Substitutions in a nanobody directed at a Pseudonocardiaceae flavoprotein

The target is a flavoprotein from the Pseudonocardiaceae, or possibly one domain of it, and the binder is a 124-residue nanobody.

Target sequence: MSVVYLVVSAAPPALQVGTLIDSLRDNGWSVCLAATPTAASWLDLDELSRQTGHPVRHDLRSVEWPHADVIVAAPATFNTINKWAAGISDSFALGILNESIGLKVRTIACPYVKATLAAHPAFDRSLGALAGWGVEVLPNECVRAGWTPVLDTLAR

Starting nanobody: QVQLQESGGGLVQAGDSLRLSCAASGRTDLIIGTGWFRQAPGKEREFVAGIFRPGSKTHYADFVKGRFTISRDNVKNTVYLQMNSLKPEDTAVYYCAASEWPYDGTYLGGVDYWGQGTQVTVSS

Predicted complex (target, then binder):
Amino acid sequence: MSVVYLVVSAAPPALQVGTLIDSLRDNGWSVCLAATPTAASWLDLDELSRQTGHPVRHDLRSVEWPHADVIVAAPATFNTINKWAAGISDSFALGILNESIGLKVRTIACPYVKATLAAHPAFDRSLGALAGWGVEVLPNECVRAGWTPVLDTLAR
Amino acid sequence: QVQLQESGGGLVQAGDSLRLSCAASGRTDLIIGTGWFRQAPGKEREFVAGIFRPGSKTHYADFVKGRFTISRDNVKNTVYLQMNSLKPEDTAVYYCAASEWPYDGTYLGGVDYWGQGTQVTVSS
């Protein structure tokens, strides 16, 4: 059973994460979901915990997850991308993302950032750093029409 | 993109009620917050009420608290503003507003789509 960690930030696709979980489970993945503090306030954490079969994690490490075979940050906001590239670990979700680099776990980033905010030079600089460390960075907003880009990437 | 169409404005007397409607069409799956702004002649456009799609959280400007109620019909993709106990100072053009990106429940991220506006006139 392959394990995927989904790290969810607060952008509109997060509200549809349940369909991604279903698709991943249909493809044989065991799913563990981590949410940034803001995304956690958007989501029905009890429902998502039931759907994945693992407690959603957003502020504590009192619950043990299986080890990840892959990590997916989707959607990843401007804040998540920049904090991750800067090595800031001020949340459980960022701790997962920062450790993914040292653990050399296959990691996929799906940025979802408003075009005018993405034009800030820090964004491209952060994406470049993450890519240089081996993170598979998908095009900004690629999940605007659904989760297919994530599923296709994982199938490779 | 997203189109917003307001309806329900009109002329009423002080103390009366009106219900404004905002029907959304297009890529409504991208909208995270919908709300109402108003603009009286010679004044700046000001926030009235908003409804945030996550958890259906609502927010109101202090000047309308208790008199206005915002709600959402997800089947019709329509947001309503029930305005009770109307006062002459509520006279304004009311605009429906929607955003793909605003967060924290206060619409700080800005408005991405505006409706054309509907006139509300409250006579004394």

The target site comprises the helical residues Pro12, Leu15, Gln16, Ser41, Trp42 and Leu117 and the loop residues Ala10, Tyr112, Val113, Lys114, Glu141 and Arg144. Numbering is sequential along each chain and follows no antibody scheme. All structures and outcomes here are computed, and none is measured experimentally.

At the start, the nanobody's first binding loop, CDR1, places Arg27 and Leu30 against target Arg144. Its Ile32 and the CDR2 residue Pro54 rest on target Leu15 and Trp42. In CDR3, Glu100 forms a salt bridge with target Arg144, Trp101 lies against target Tyr112, Val113, Lys114 and Glu141, and Tyr103 meets target Thr38. Each mutant is made from and compared with the best design so far, called the current lead.

(1) L30I, in CDR1, has a negative predicted effect. Leu30 lies against target Arg144, whereas the mutant cannot be placed reliably on the target. Isoleucine has the same volume but branches nearer the backbone, so shape may matter here. The starting design remains the current lead.

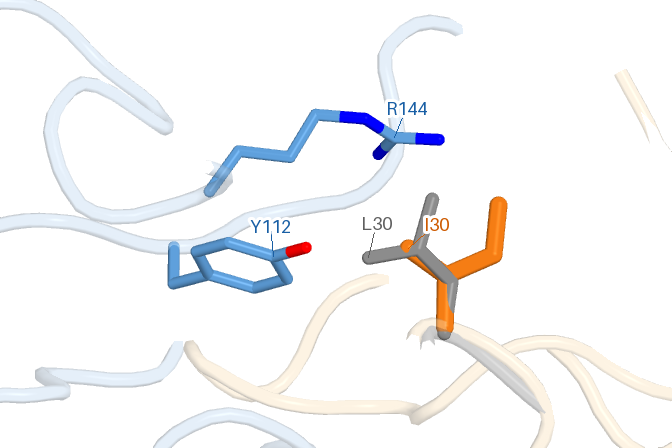
L30I is overlaid on the earlier pose near target Tyr112 and Arg144, with the old side chain gray, the new one orange and target residues blue. Throughout, dashed lines are the polar contacts of just the one model drawn; the text follows the consensus of the predictions, so the two can differ.

(2) V111Y, in CDR3, is computed to be favorable. Neither valine nor tyrosine holds a consistent contact with the target, and binder Pro54 loses its packing against target Leu15, so the contacts do not explain the gain. The mutant becomes the current lead.

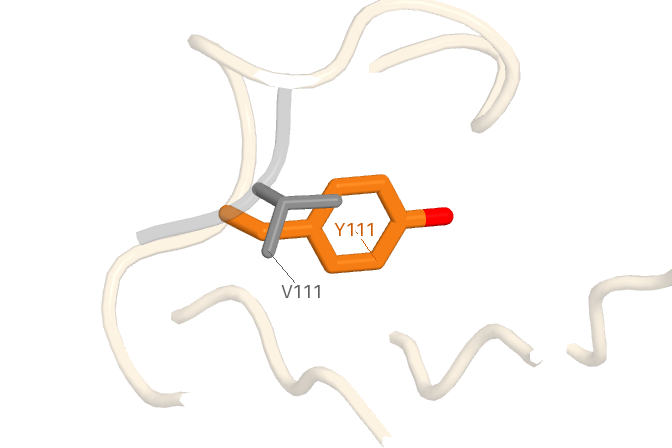
V111Y is shown with no target residue close enough to draw.

(3) F52N/R53L/L108E/D112E, spanning CDR2 and CDR3, gives a better predicted binder. Leu53 takes over the contact of Arg53 with target Leu15, while binder Ile32 loses its own contact there. Binder positions 52 and 108 make no lasting contact, and position 112 only grazes target Lys114 before and after. Pairing two leucines may help, as may a more negative binder at a site with basic residues, but no substitution can be credited separately. All four are carried forward.

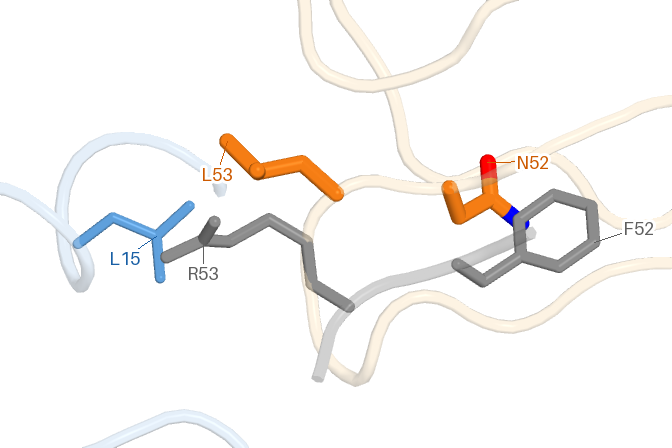
R53L and F52N are shown with target Leu15.

(4) E112N, in CDR3, is predicted to be severely damaging. Although binder Glu112 only brushes target Lys114, the asparagine mutant has no dependable binding pose. Opposite charges attract without tight packing, so removing the carboxylate may cost more than the slight contact suggests. Glutamate stays.

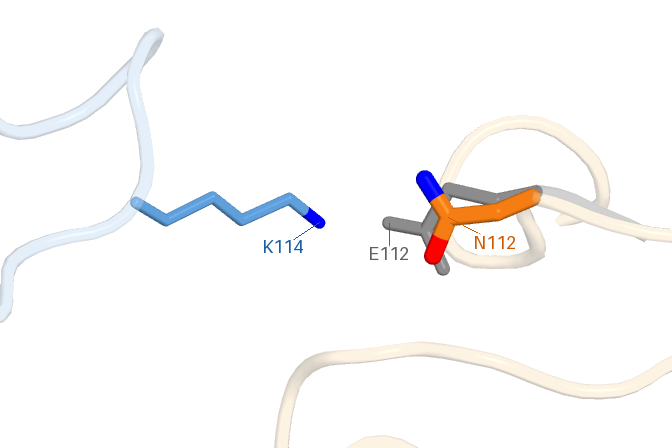
E112N is overlaid on the earlier pose beside target Lys114.

(5) L30I, now made in the updated lead, is computed to be strongly unfavorable. Leu30 still rests on target Arg144, and the mutant again lacks a reliable placement. The same direction in two backgrounds suggests that hydrophobicity alone does not satisfy this position, and leucine is retained.

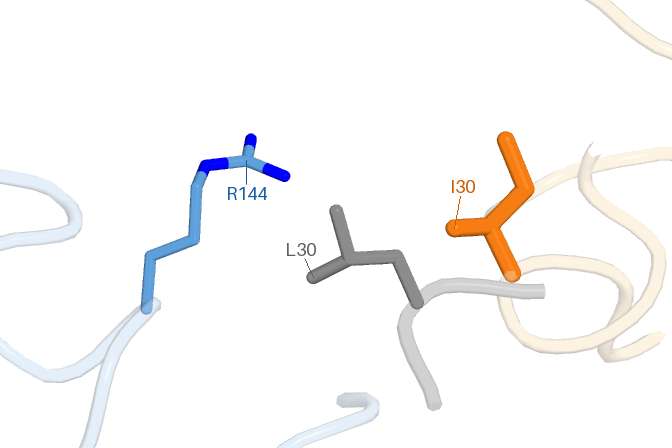
L30I is shown with target Arg144.

(6) For G55A, in CDR2, the predicted effect is positive. Neither residue engages the target steadily. The added methyl group may restrict a flexible loop, although the contacts offer no direct explanation. Ala55 joins the current lead.

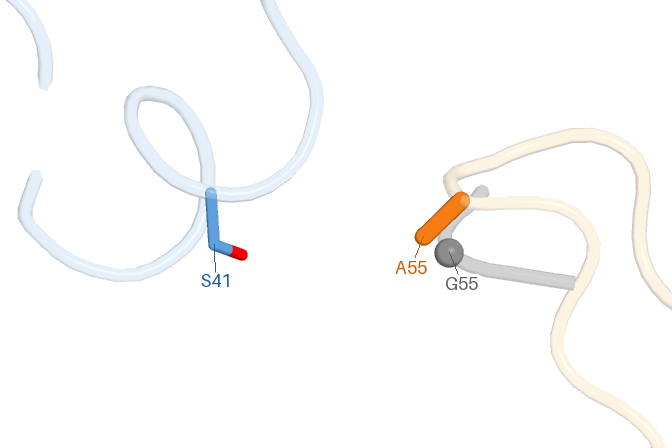
G55A is shown near target Ser41.

(7) L30R yields a poorer predicted binder. Arginine preserves the packing that leucine makes against target Arg144, but it also brings a positive charge close to that positive side chain. Repulsion is a plausible cause, and the substitution is dropped.

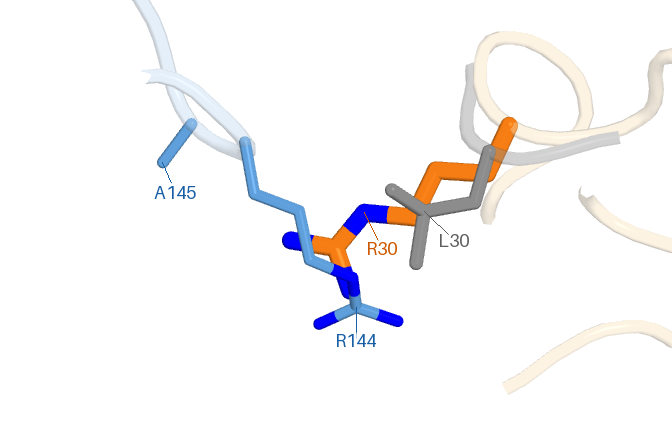
L30R is shown with target Arg144 and Ala145.

(8) W101E, in CDR3, has a strongly negative predicted effect. In the current lead, Trp101 spreads across target Pro12, Tyr112, Val113, Lys114 and Glu141; with glutamate, no trustworthy pose emerges. A small charged side chain probably cannot replace the broad indole surface, so tryptophan is kept.

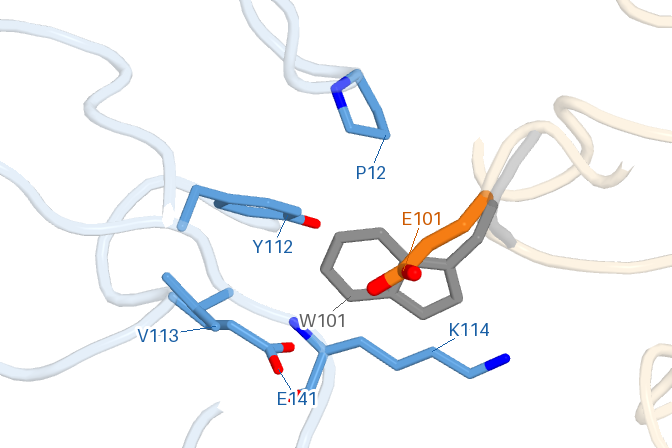
W101E is overlaid on the earlier pose among target Pro12, Tyr112, Val113, Lys114 and Glu141.

(9) W101Q is predicted to be highly damaging. The same tryptophan packing is given up, and the binder's placement is again uncertain. Because glutamine is neutral, the loss of the large aromatic ring explains both mutants better than negative charge does. The current lead is unchanged.

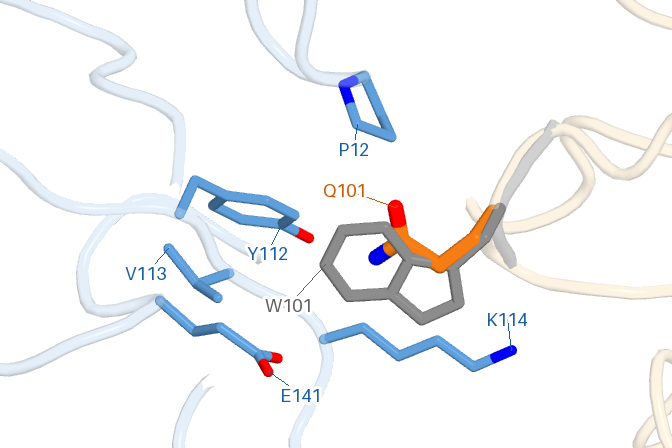
W101Q is overlaid on the earlier pose among target Pro12, Tyr112, Val113, Lys114 and Glu141.

(10) G33I, in CDR1, is predicted to be advantageous. Position 33 has no stable target contact in either form, but the pose shifts. Binder Arg27 gains a hydrogen bond to the backbone of target Arg144, Ile32 gains packing against target Trp42, and Tyr103 against target Lys114. In exchange, binder Leu53 leaves target Leu15 and Trp101 leaves target Pro12. The bulkier residue appears to act indirectly, perhaps by repositioning the loops. This mutant becomes the current lead.

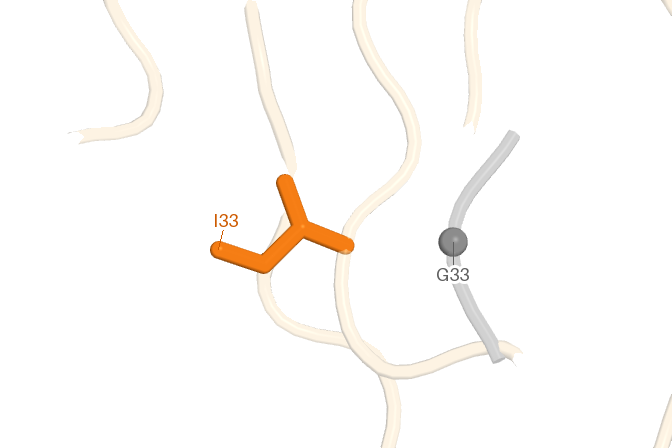
G33I is shown with no target residue within drawing range.

(11) T106S, in CDR3, produces a much poorer predicted binder. Neither side chain touches the target consistently, yet binder Tyr103 loses its packing against target Lys114. The threonine methyl group may support the loop shape that presents Tyr103. Thr106 is retained.

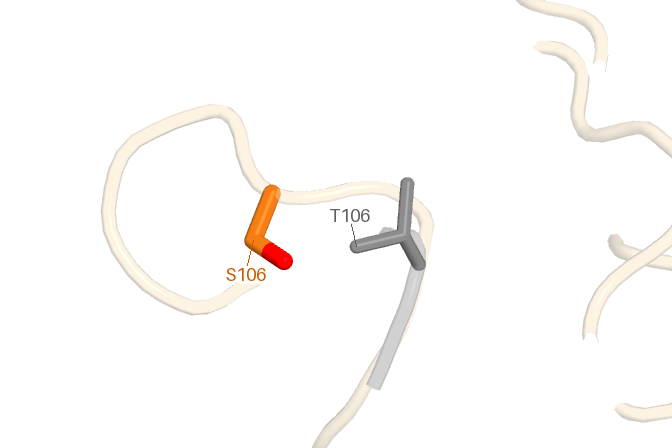
T106S is shown with the old binder overlaid on the new pose and no target residue close enough to draw.

(12) L30H/W101H/P102Y/G110Q is computed to be very unfavorable. In the current lead, Leu30 now sits on target Pro12, Trp101 on target Tyr112, Val113 and Lys114, and Pro102 on target Trp42, while Gly110 skims target Lys114. The mutant has no convincing pose. Losing Trp101 is a likely contributor, given mutants 8 and 9, but the four effects cannot be separated. None is kept.

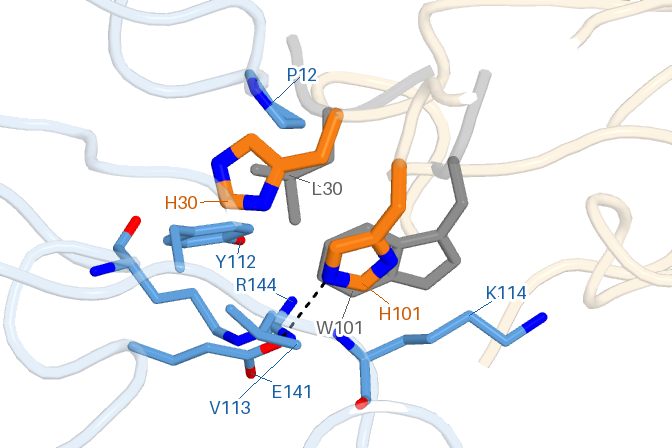
W101H and L30H are shown with target Pro12, Tyr112, Val113, Lys114, Glu141 and Arg144.

(13) P102D, in CDR3, is predicted to be tolerated, with essentially no change. Aspartate lies against target Trp42 as proline does, suggesting that this contact does not require the proline ring. With no clear gain, the current lead keeps Pro102.

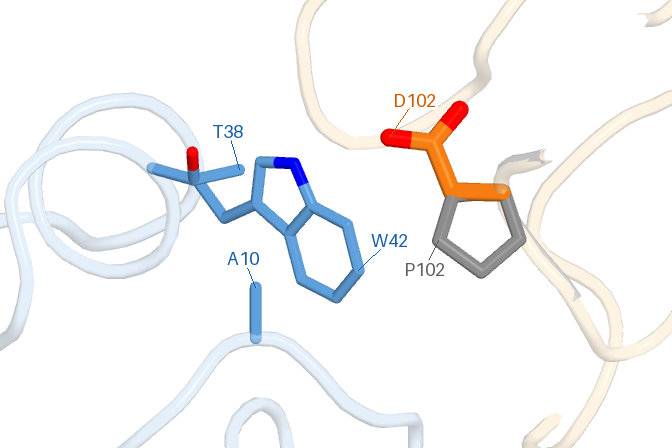
P102D is shown with target Ala10, Thr38 and Trp42.

(14) For L30F/A55T/Y103D/G110Y, the predicted effect is negative. Phe30 extends beyond target Pro12 to Pro13, Tyr112 and Arg144, and Thr55 packs against target Ser41, which alanine only brushes. Position 110 stays in marginal contact with target Lys114. However, Asp103 gives up the tyrosine's packing against target Lys114 and Leu117, and binder Glu112 loses the salt bridge it now makes with that lysine. These losses may outweigh the added contacts, though no single cause is isolated. The set is discarded.

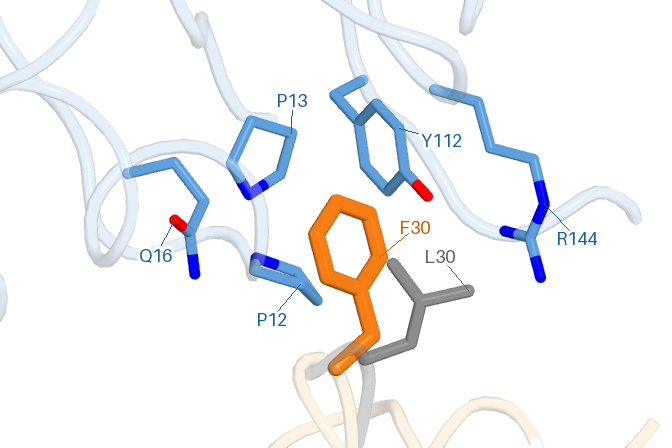
L30F is shown with target Pro12, Pro13, Gln16, Tyr112 and Arg144.

(15) E100V, in CDR3, is predicted to be severely damaging. Glu100 forms a salt bridge with target Arg144, which valine cannot supply, and the mutant cannot be positioned with confidence. The charge pair probably anchors the loop, and Glu100 stays.

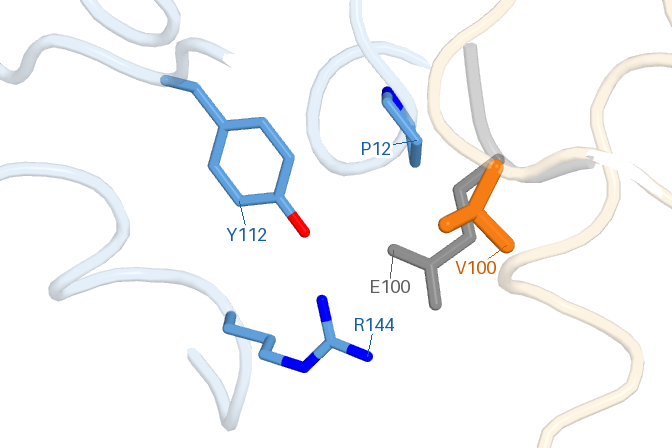
E100V is overlaid on the earlier pose near target Pro12, Tyr112 and Arg144.

(16) Y103T, in CDR3, gives a far poorer predicted binder. Tyr103 lies against target Lys114 and Leu117, while the mutant has no well-defined pose. Threonine keeps a hydroxyl group but presumably lacks the reach and flat surface to cover those side chains. Tyrosine is retained.

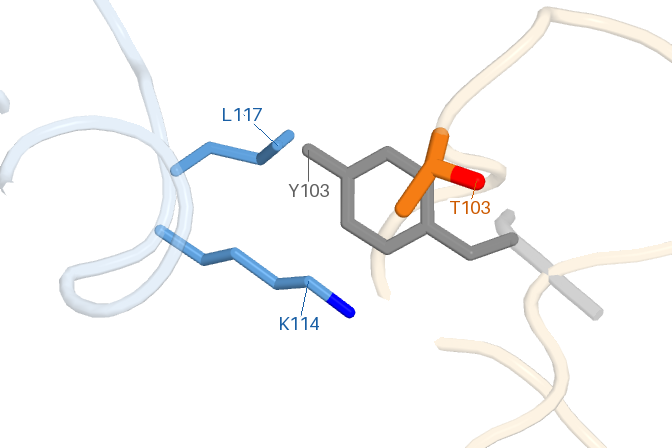
Y103T is shown with target Lys114 and Leu117.

(17) I32L, in CDR1, has a large negative predicted effect. Leucine contacts target Pro12 and Trp42 just as isoleucine does, but binder Tyr103 loses its hold on target Lys114 and Leu117. The altered branching may change how the binder sits and so disturb another loop. Ile32 remains.

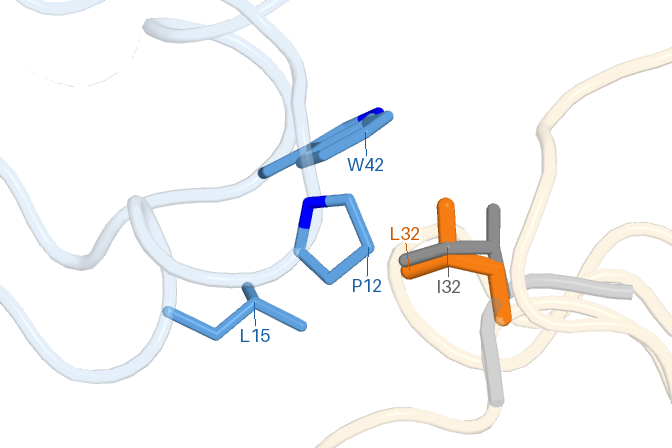
I32L is shown with target Pro12, Leu15 and Trp42.

(18) L30F alone is computed to be strongly unfavorable. Phenylalanine keeps leucine's contact with target Pro12 and adds Pro13 and Tyr112, so the contacts do not account for the loss. The drop is larger than in mutant 14, which includes L30F, suggesting that the accompanying substitutions partly offset it there. The current lead stands.

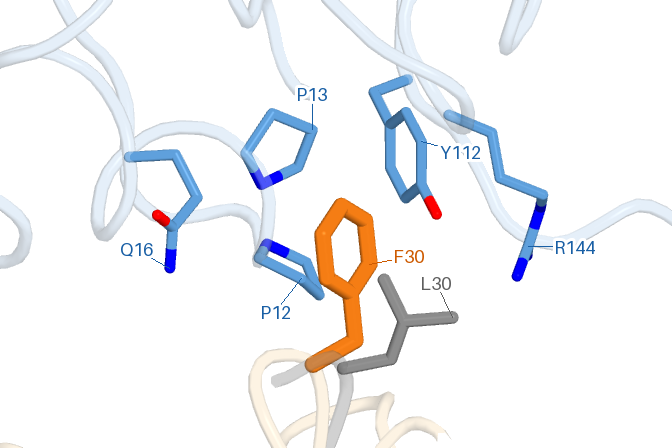
L30F is shown with target Pro12, Pro13, Gln16, Tyr112 and Arg144.

The best design overall is mutant 10, which carries G33I/F52N/R53L/G55A/L108E/V111Y/D112E. It is a far better predicted binder than the starting nanobody, and its modelled interface is moderately confident.

Final nanobody: QVQLQESGGGLVQAGDSLRLSCAASGRTDLIIITGWFRQAPGKEREFVAGINLPASKTHYADFVKGRFTISRDNVKNTVYLQMNSLKPEDTAVYYCAASEWPYDGTYEGGYEYWGQGTQVTVSS

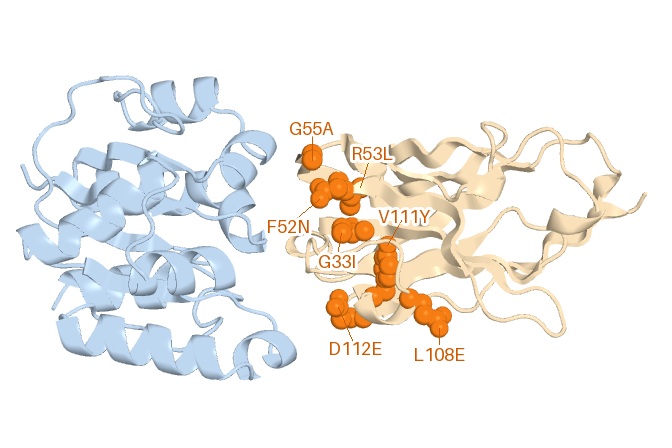
The final complex is shown with the target pale blue, the binder pale orange and side chains that differ from the start as orange spheres.

The predictions favor a binder whose CDR3 combines aromatic and acidic side chains. Trp101 covers target Tyr112, Val113 and Lys114, Tyr103 lies against target Lys114 and Leu117, and binder Glu100 and Glu112 pair with target Arg144 and Lys114, respectively. In CDR1 they favor specific aliphatic shapes, with Leu30 on target Pro12 and Ile32 on target Pro12 and Trp42. Binder position 102 accepts proline or aspartate against target Trp42. Binder Arg27 and Pro54 also contact the target, but their importance is untested.

The predicted gains come mostly from positions without steady target contact, namely Ile33, Ala55 and Tyr111, together with the combined F52N/R53L/L108E/D112E change. The predictions argue against replacing Trp101 or Tyr103 with smaller polar residues, neutralizing Glu100 or Glu112, or placing a positive charge or an aromatic ring at position 30. Even conservative exchanges at binder positions 30, 32 and 106 are computed to be unfavorable, so neither similar chemistry nor added contact assures a better predicted binder at this site.